# Fitting a minibinder to a thioredoxin family protein

The target is a thioredoxin family protein from Verrucomicrobiales: MKSRILRWAIATVTLTTPLHAEFRTWTSTEGSKIQAEFVKVENESVTLKLLNGSISTFPESKLSQADQEFIKSSQTTVAAPSASTEKEKPTVPENRKAKWLTRMDKAKQESEETGLPIFVLFTGTTWCPYCIKLEKAVFSEKEFKSYANQHLVLLMLDFGPGGTPNNRRDEKLAKEFGVKGFPTYFLTNSEGKQLASGGYHDGITPSEFAKWVDSNASKS

The starting design is an 88-residue minibinder: SRMRREILRLLREIKRALRRMIRRARDRENRRFFRLFLESAEFLERNPDQPDQAVAYFLRLLARFLREHGGPEARPIIRAIERMLREL

Co-folded model of the target and the binder:
Amino acid sequence: MKSRILRWAIATVTLTTPLHAEFRTWTSTEGSKIQAEFVKVENESVTLKLLNGSISTFPESKLSQADQEFIKSSQTTVAAPSASTEKEKPTVPENRKAKWLTRMDKAKQESEETGLPIFVLFTGTTWCPYCIKLEKAVFSEKEFKSYANQHLVLLMLDFGPGGTPNNRRDEKLAKEFGVKGFPTYFLTNSEGKQLASGGYHDGITPSEFAKWVDSNASKS
Amino acid sequence: SRMRREILRLLREIKRALRRMIRRARDRENRRFFRLFLESAEFLERNPDQPDQAVAYFLRLLARFLREHGGPEARPIIRAIERMLREL
């Protein structure tokens, strides 16, 4: 790294820099120092933009532990300093149409890509009266579909008569989630951590359901 | 086994109760749901190797539905279901 090109001596202040990308002093494991702006970290490589506009990319492991912790903190800070980093942000396409997925791994992937929570539904579409009522009252309604397009990743785990599992994967999920009957549903984060649970009650509406999701989606 | 025989006996009682409720049902939707429960009971009877948990899920759901829609005549079968659930 050409740290000798950047000779500005910056006080070793590592606290409370503005949330936007700013030039700061970066220290190598060998003690070399450079003044640069953080651009991105990708594939265990860090990219910095030097004061002269040059871009430098090198293994993150070449930075001091303090600088590595700064990068980690910046990536995990919820105070959403919407700095223009090169890191891909989760996005919800404006014209997205939510689809009922059947695999948890696919639901987690879509949740990571969109930033949306996962709605996990344990149901019995061919035999369970309350599951059929819930579908009619909520999931078939345009209000729910429109809401889900922008707010949910949808996962349906459909069981046979009497809650008979159709496969071992879904059986294992029902046990992990502690399912006691049908329908049972959960809201999870992108890692599958349960944020909330619920089921059918008479009079449930799409509006009530949307409020339930909104109230629980911020509990990540 | 004794448990399996008791489950099959209860399923026969459930089927008889459901057939009566289908005949008497005035609400078309409730009649349809009683038929779905009857079909599920027939499935479990014909497939006795299902795990006890599948039987328990069915019995819990049926008991709930009967409390809401079965009327006073459902009380004996609800009690029988609840006794079985305590053993599962």

The site centers on the target's W127, C128, P129 and Y130, a ring-rich patch bordered by I132 and K133. Nearby are two target loops, P161 to P165 and V179 to F182. The binder lays two helices across this surface: helix 2 brings F33, L36, F37 and F43, and helix 3 brings Y57, R60, L61, R64, F65 and E68. Throughout, residues numbered above 100 belong to the target and the rest to the binder.

All structures and binding effects here are computed, not measured. Each mutant is built from and compared with the parent sequence, meaning the best design so far.

## 1. F33H and A54V

The mutant carrying F33H and A54V is predicted to bind far more weakly than the parent sequence. F33 normally rests on the target's P129, I132 and K133, while A54, on helix 3, grazes G162 and T164. The mutant cannot be placed reliably on the target. A more polar ring at 33 or extra bulk at 54 could be responsible, and neither is kept.

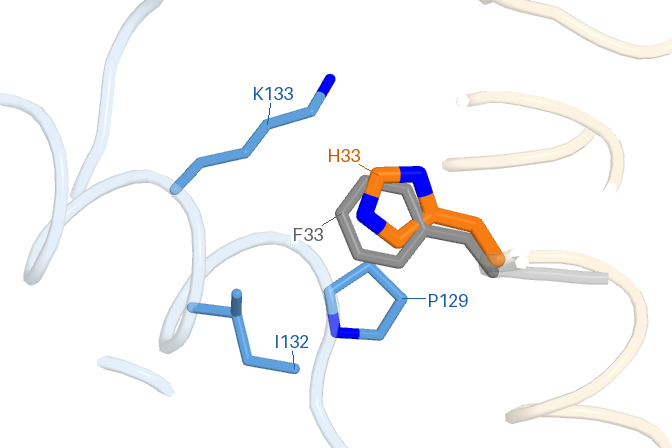
F33H, with the mutant overlaid on the parent's pose, showing the old side chain in gray, the new one in orange and target P129, I132 and K133 in blue. Each close-up shows one of several predicted models, with close polar atoms joined by dashes; some don't hold up in repeat predictions, and the text doesn't count them.

## 2. F43H

F43H outperforms the parent sequence in predicted binding. Both rings lie against the target's P161. Elsewhere, F58 gains contact with G162, while Y57 loses G181 and F65 loses its backbone hydrogen bond to Y130. These shifts offer no clear explanation, though a polar side chain may suit this spot beside the loop. H43 is carried forward.

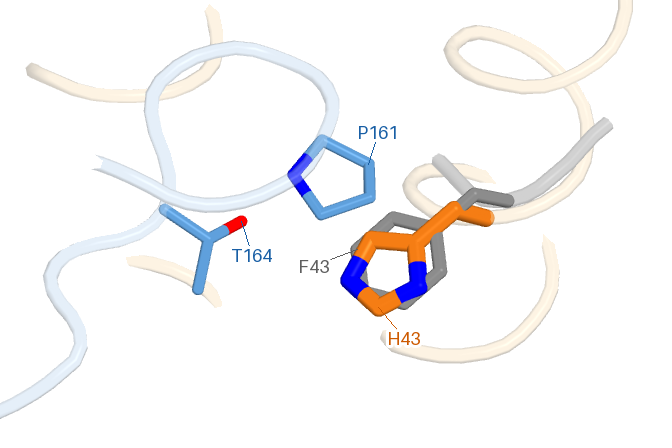
F43H beside target P161 and T164.

## 3. Q53F

With Q53F, predicted affinity sinks below that of the parent sequence. On helix 3, a glutamine that brushes the target's V179 becomes a ring that leans on E171. H43 gains a hydrogen bond to T164, but Y57 loses contact with G163. The contacts leave it unclear why this trade is unfavorable, and Q53 stays.

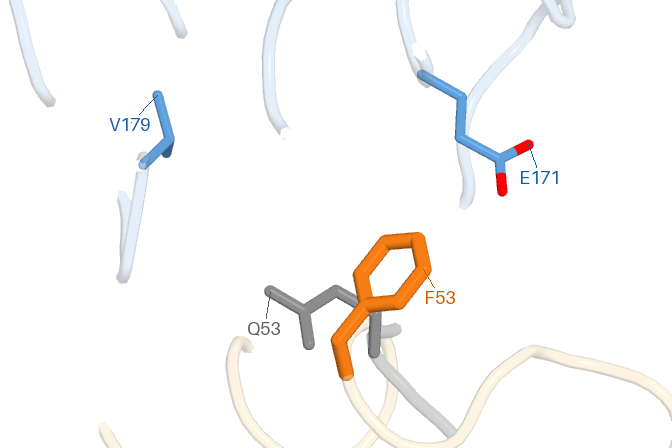
Q53F with target E171 and V179.

## 4. H43L

H43L is modelled as strongly destabilizing for binding. Leucine sits against the target's P161 just as histidine does, so a lost contact is not the explanation. Histidine has now beaten two hydrophobic residues here, which suggests that polarity matters more than simply covering the proline. H43 remains.

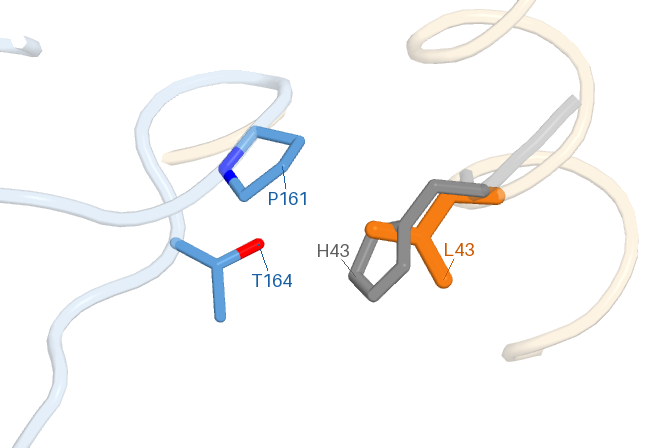
H43L near target P161 and T164.

## 5. R64W

The computed verdict on R64W is greatly reduced binding. Arginine does two jobs, lying along the target's Y130 and hydrogen bonding to the backbone of Y200. Tryptophan manages only the first, and the binder's E68 also stops packing against Y130. A rigid ring probably cannot reproduce the reach of arginine's flexible chain and polar tip, and R64 is retained.

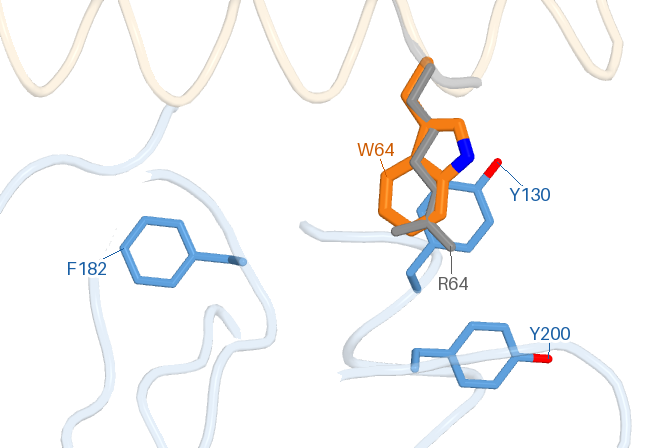
R64W with target Y130, F182 and Y200.

## 6. A54Y and F65W

Together, A54Y and F65W are predicted to harm binding. Where alanine only skims the target's G162 to T164, tyrosine presses on T164 and P165 and hydrogen bonds to E171. W65 keeps the contacts with P129 and Y130 and adds K133, which F33 loses. The larger rings touch more of the target but may disturb the existing fit. Both are dropped.

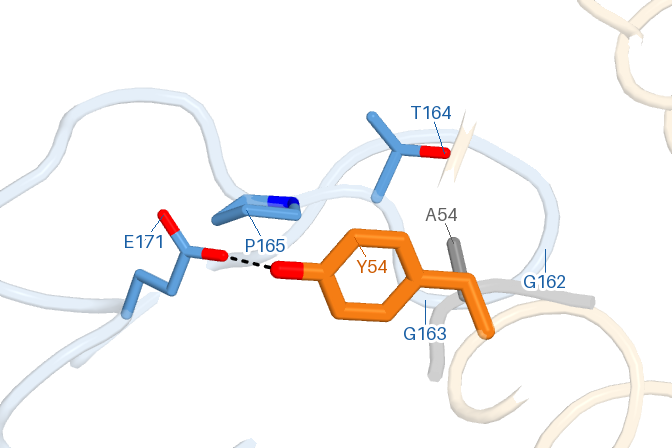
A54Y among target G162, G163, T164, P165 and E171.

## 7. L61H

The L61H mutant's modelled binding is much weaker than that of the parent sequence. Leucine nestles against the target's W127, C128 and Y130, and histidine touches all of these plus P129. The likely cost is burying a polar ring in a hydrophobic patch, where it gives up water without gaining a hydrogen bond to the target. The mutation is discarded.

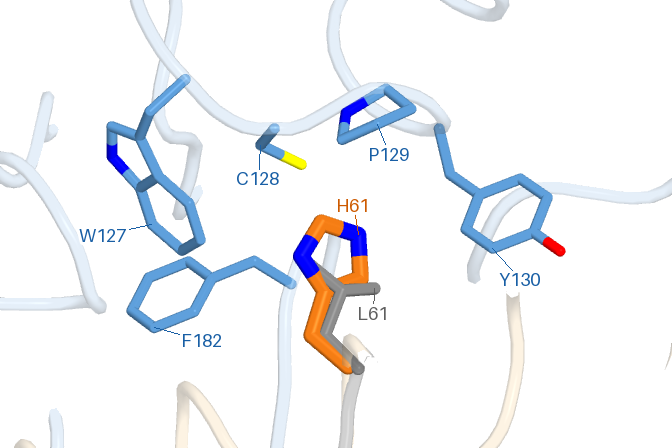
L61H with target W127, C128, P129, Y130 and F182.

## 8. S40G

S40G underperforms the parent sequence by a wide margin in the predictions. This helix 2 serine lightly touches the target's W127, P161 and G162, whereas glycine makes no lasting contact. H43 picks up a hydrogen bond to T164, evidently too little to compensate. Glycine may loosen the helix or leave a small gap, and S40 stays.

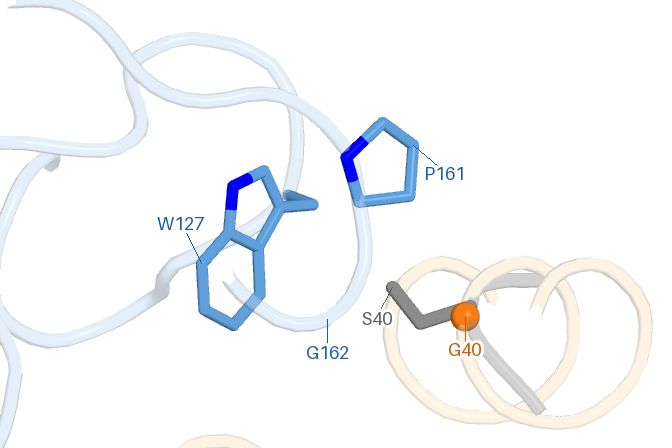
S40G beside target W127, P161 and G162.

## 9. E29T

The expected affinity of E29T falls below that of the parent sequence. Glutamate, on helix 2, just reaches the target's K133, and threonine has no consistent partner. Opposite charges attract even without tight contact, so losing the negative charge near this lysine is a plausible cause. E29 is kept.

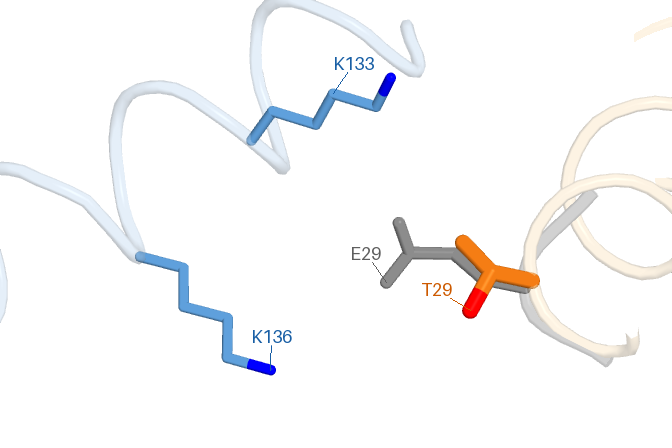
E29T with target K133 and K136.

## 10. Y57I

Y57I is computed to stabilize binding. Tyrosine contacts the target's G163, V179, K180 and F182 and hydrogen bonds to the V179 backbone. Isoleucine gives up that bond and settles against K180, G181 and F182, while H43 gains a hydrogen bond to T164. A compact hydrophobic side chain may let the binder seat more comfortably against both loops. I57 joins H43 in the parent sequence.

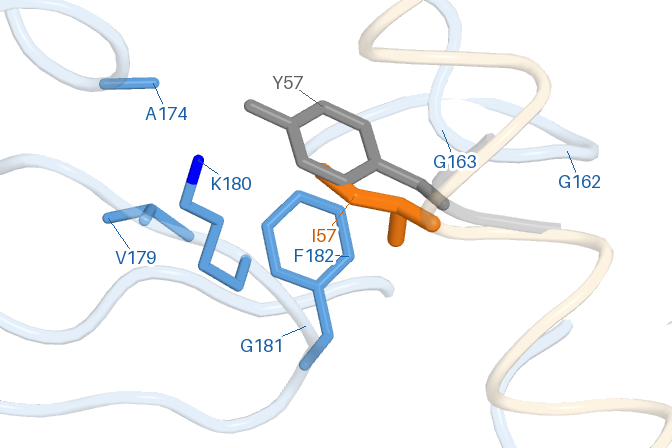
Y57I among target G162, G163, A174 and V179 to F182.

## 11. S40A

For S40A, the predicted verdict is essentially unchanged binding. In the current parent sequence, serine touches the target's P161 and hydrogen bonds to the backbone of G162. Alanine keeps only the P161 contact. Taken with the glycine result, this suggests that having a small side chain matters more than having the hydroxyl. With nothing gained, S40 remains.

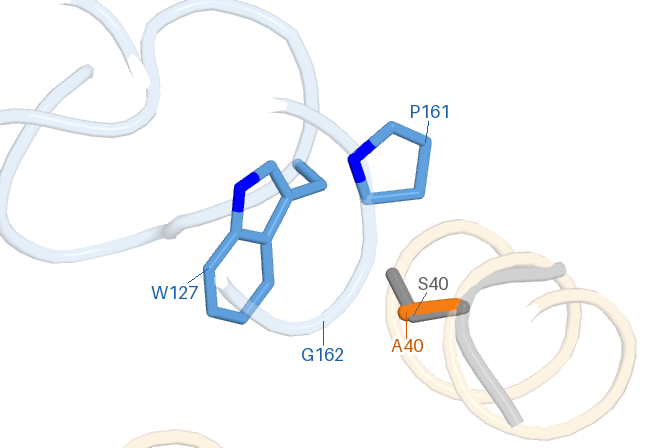
S40A beside target W127, P161 and G162.

## 12. F58N and F65N

The pair F58N and F65N is expected to be very harmful to binding. In the parent sequence, F58 covers the target's G162, while F65 rests on P129 and makes a backbone hydrogen bond to Y130. With both asparagines, no dependable bound arrangement emerges. Stripping so much hydrophobic surface from helix 3 is the likely cause, though the two effects cannot be separated. Both phenylalanines stay.

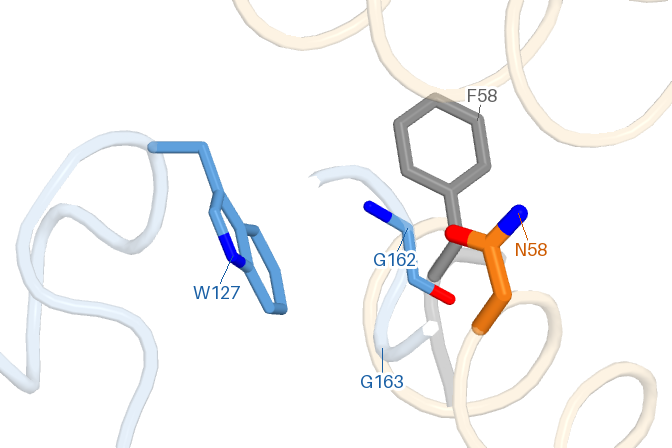
F58N with target W127, G162 and G163.

## 13. Q53F and L61V

The mutant combining Q53F and L61V is predicted to bind more strongly than the parent sequence. Position 53 trades a hydrogen bond to the target's V179 backbone for packing against A174 and K175. V61 keeps W127 and Y130 and exchanges C128 for F182. Around them, F37 and I57 gain contact with W127, and A54 with G163.

The smaller valine may let its neighbors close in. However, Q53F was tested alone only before Y57I, and its ring now has different partners, so neither mutation can claim the credit. Both are carried forward.

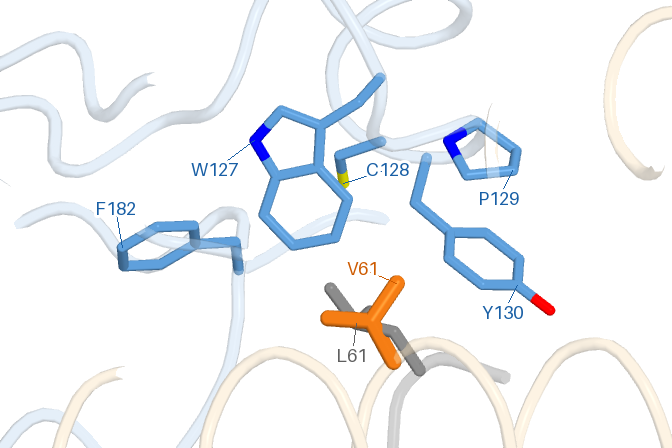
L61V with target W127, C128, P129, Y130 and F182.

## 14. S40F and F65V

S40F with F65V falls far short of the parent sequence in computed binding. F40 meets the target's W127, G160 and P161 but lacks serine's hydrogen bond to G162. V65 still touches P129 and Y130, without the backbone hydrogen bond.

Elsewhere, E29 gains a salt bridge to K133 and F53 reaches E171, while F33 loses I132, L44 loses G162 and H43 loses its bond to T164. Bulk at 40 may displace helix 2, although the smaller residue at 65 could also contribute. Neither is adopted.

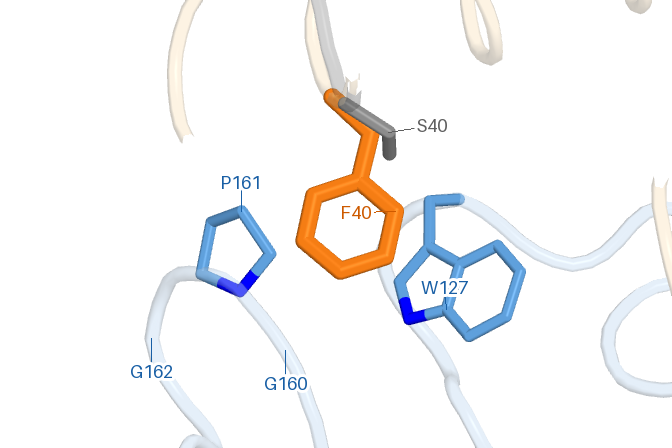
S40F among target W127, G160, P161 and G162.

## 15. H43R

The predicted affinity of H43R stays about level with that of the parent sequence. Arginine keeps contact with the target's P161 but drops the hydrogen bond to T164. S40 gains contact with P161 and R64 a backbone hydrogen bond to Y130, while packing is lost between F33 and K133, Q50 and T164, and V61 and Y130. Another polar residue seems acceptable here, but H43 is retained.

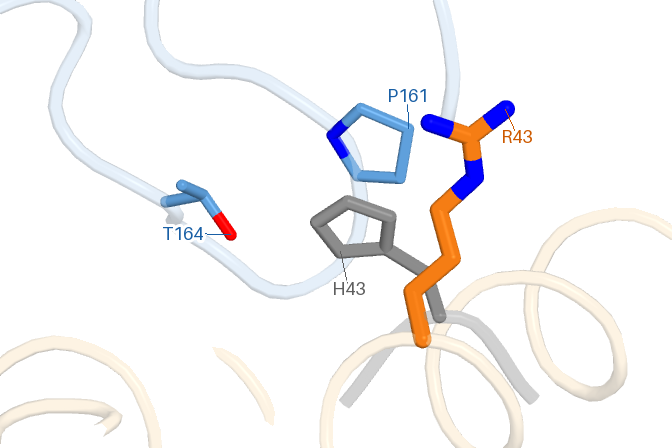
H43R near target P161 and T164.

## 16. V61W

V61W is modelled as severely destabilizing for binding. Valine fits among the target's W127, Y130 and F182, and the tryptophan mutant has no trustworthy placement. The space between those aromatic rings is probably too small for such a large side chain. V61 stays.

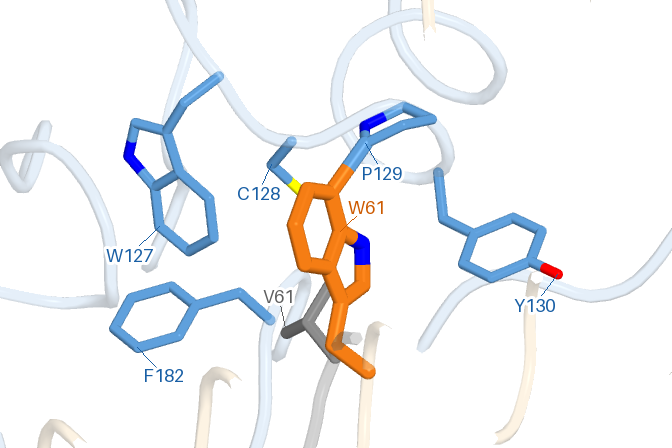
V61W with target W127, C128, P129, Y130 and F182.

## 17. L44N and F53V

The computed verdict on L44N with F53V is little change in binding. On helix 2, asparagine preserves leucine's contact with the target's G162 and adds a hydrogen bond to its backbone. V53 holds on to K175 but not A174. Meanwhile, I57 loses W127 and V179, and F33 loses K133. Gains and losses may cancel, or both mutations may be mild. The parent sequence stands.

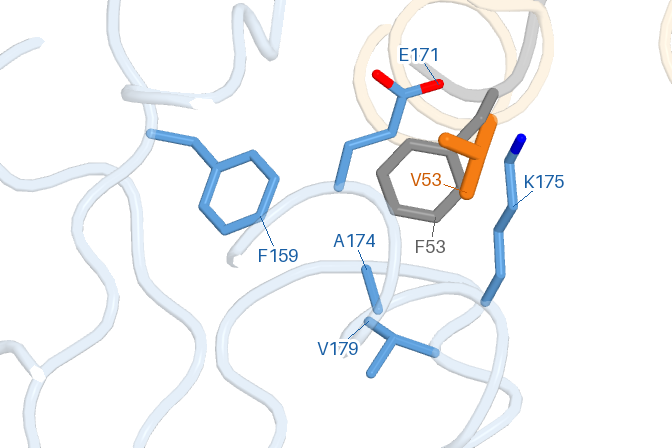
F53V among target F159, E171, A174, K175 and V179.

## 18. H43S

H43S is predicted to be of little consequence for binding. Serine only grazes the target's P161 and lacks histidine's hydrogen bond to T164, and F33 loses contact with K133. Neither close packing nor that bond appears essential at 43, where the tolerated residues share polarity rather than size. H43 stays.

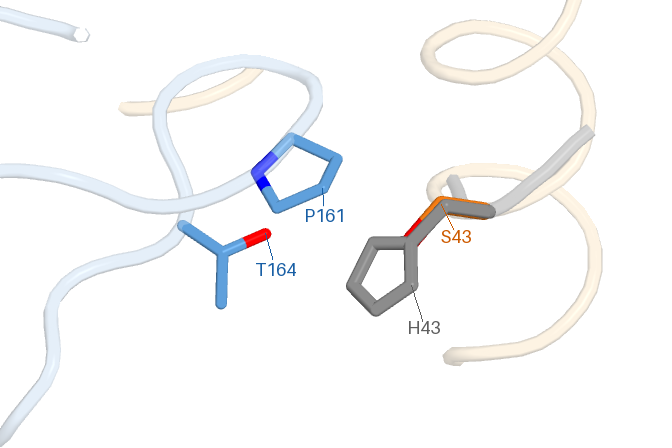
H43S near target P161 and T164.

## What this target wants from a binder

The best design carries F43H, Q53F, Y57I and L61V: SRMRREILRLLREIKRALRRMIRRARDRENRRFFRLFLESAEHLERNPDQPDFAVAIFLRVLARFLREHGGPEARPIIRAIERMLREL

It is predicted to bind far better than the starting design, and its interface is modelled with confidence.

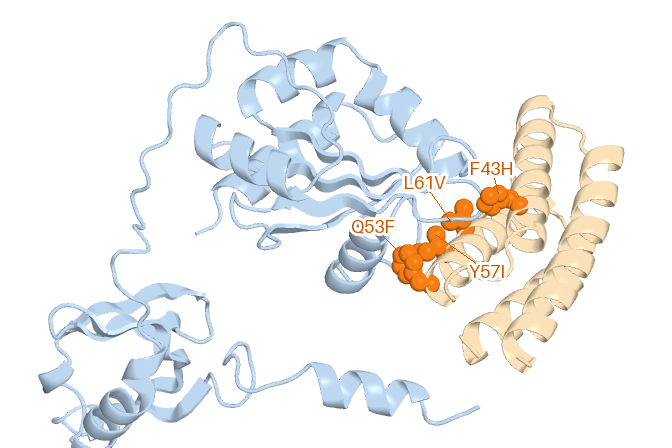
The final complex, with the target in pale blue, the binder in pale orange and side chains that differ from the start as orange spheres.

The predictions favor a hydrophobic face fitted around the target's W127, P129, Y130 and F182, supplied by the binder's F33, L36, F37, I57, F58, V61 and F65. Compact aliphatic side chains do best at 57 and 61, while histidine and tryptophan at 61 are strongly disfavored. Phenylalanine is the safest choice at 33, 58 and 65, although each was replaced only in double mutants.

Around that core, the predictions favor arginine at 64, spanning the target's Y130 and Y200, and glutamate at 29, near K133. Facing the P161 loop, position 40 suits serine or alanine, and position 43 suits a polar residue, with histidine, arginine and serine about equal. Position 53 depends on context: phenylalanine there is part of an improvement only alongside I57 and V61.

The changes to avoid are glycine at 40, hydrophobic residues at 43, polar replacements in the core and, less certainly, added bulk at 40 or 54. On this surface, the predictions reward a side chain of suitable size and polarity more reliably than one that simply touches more of the target.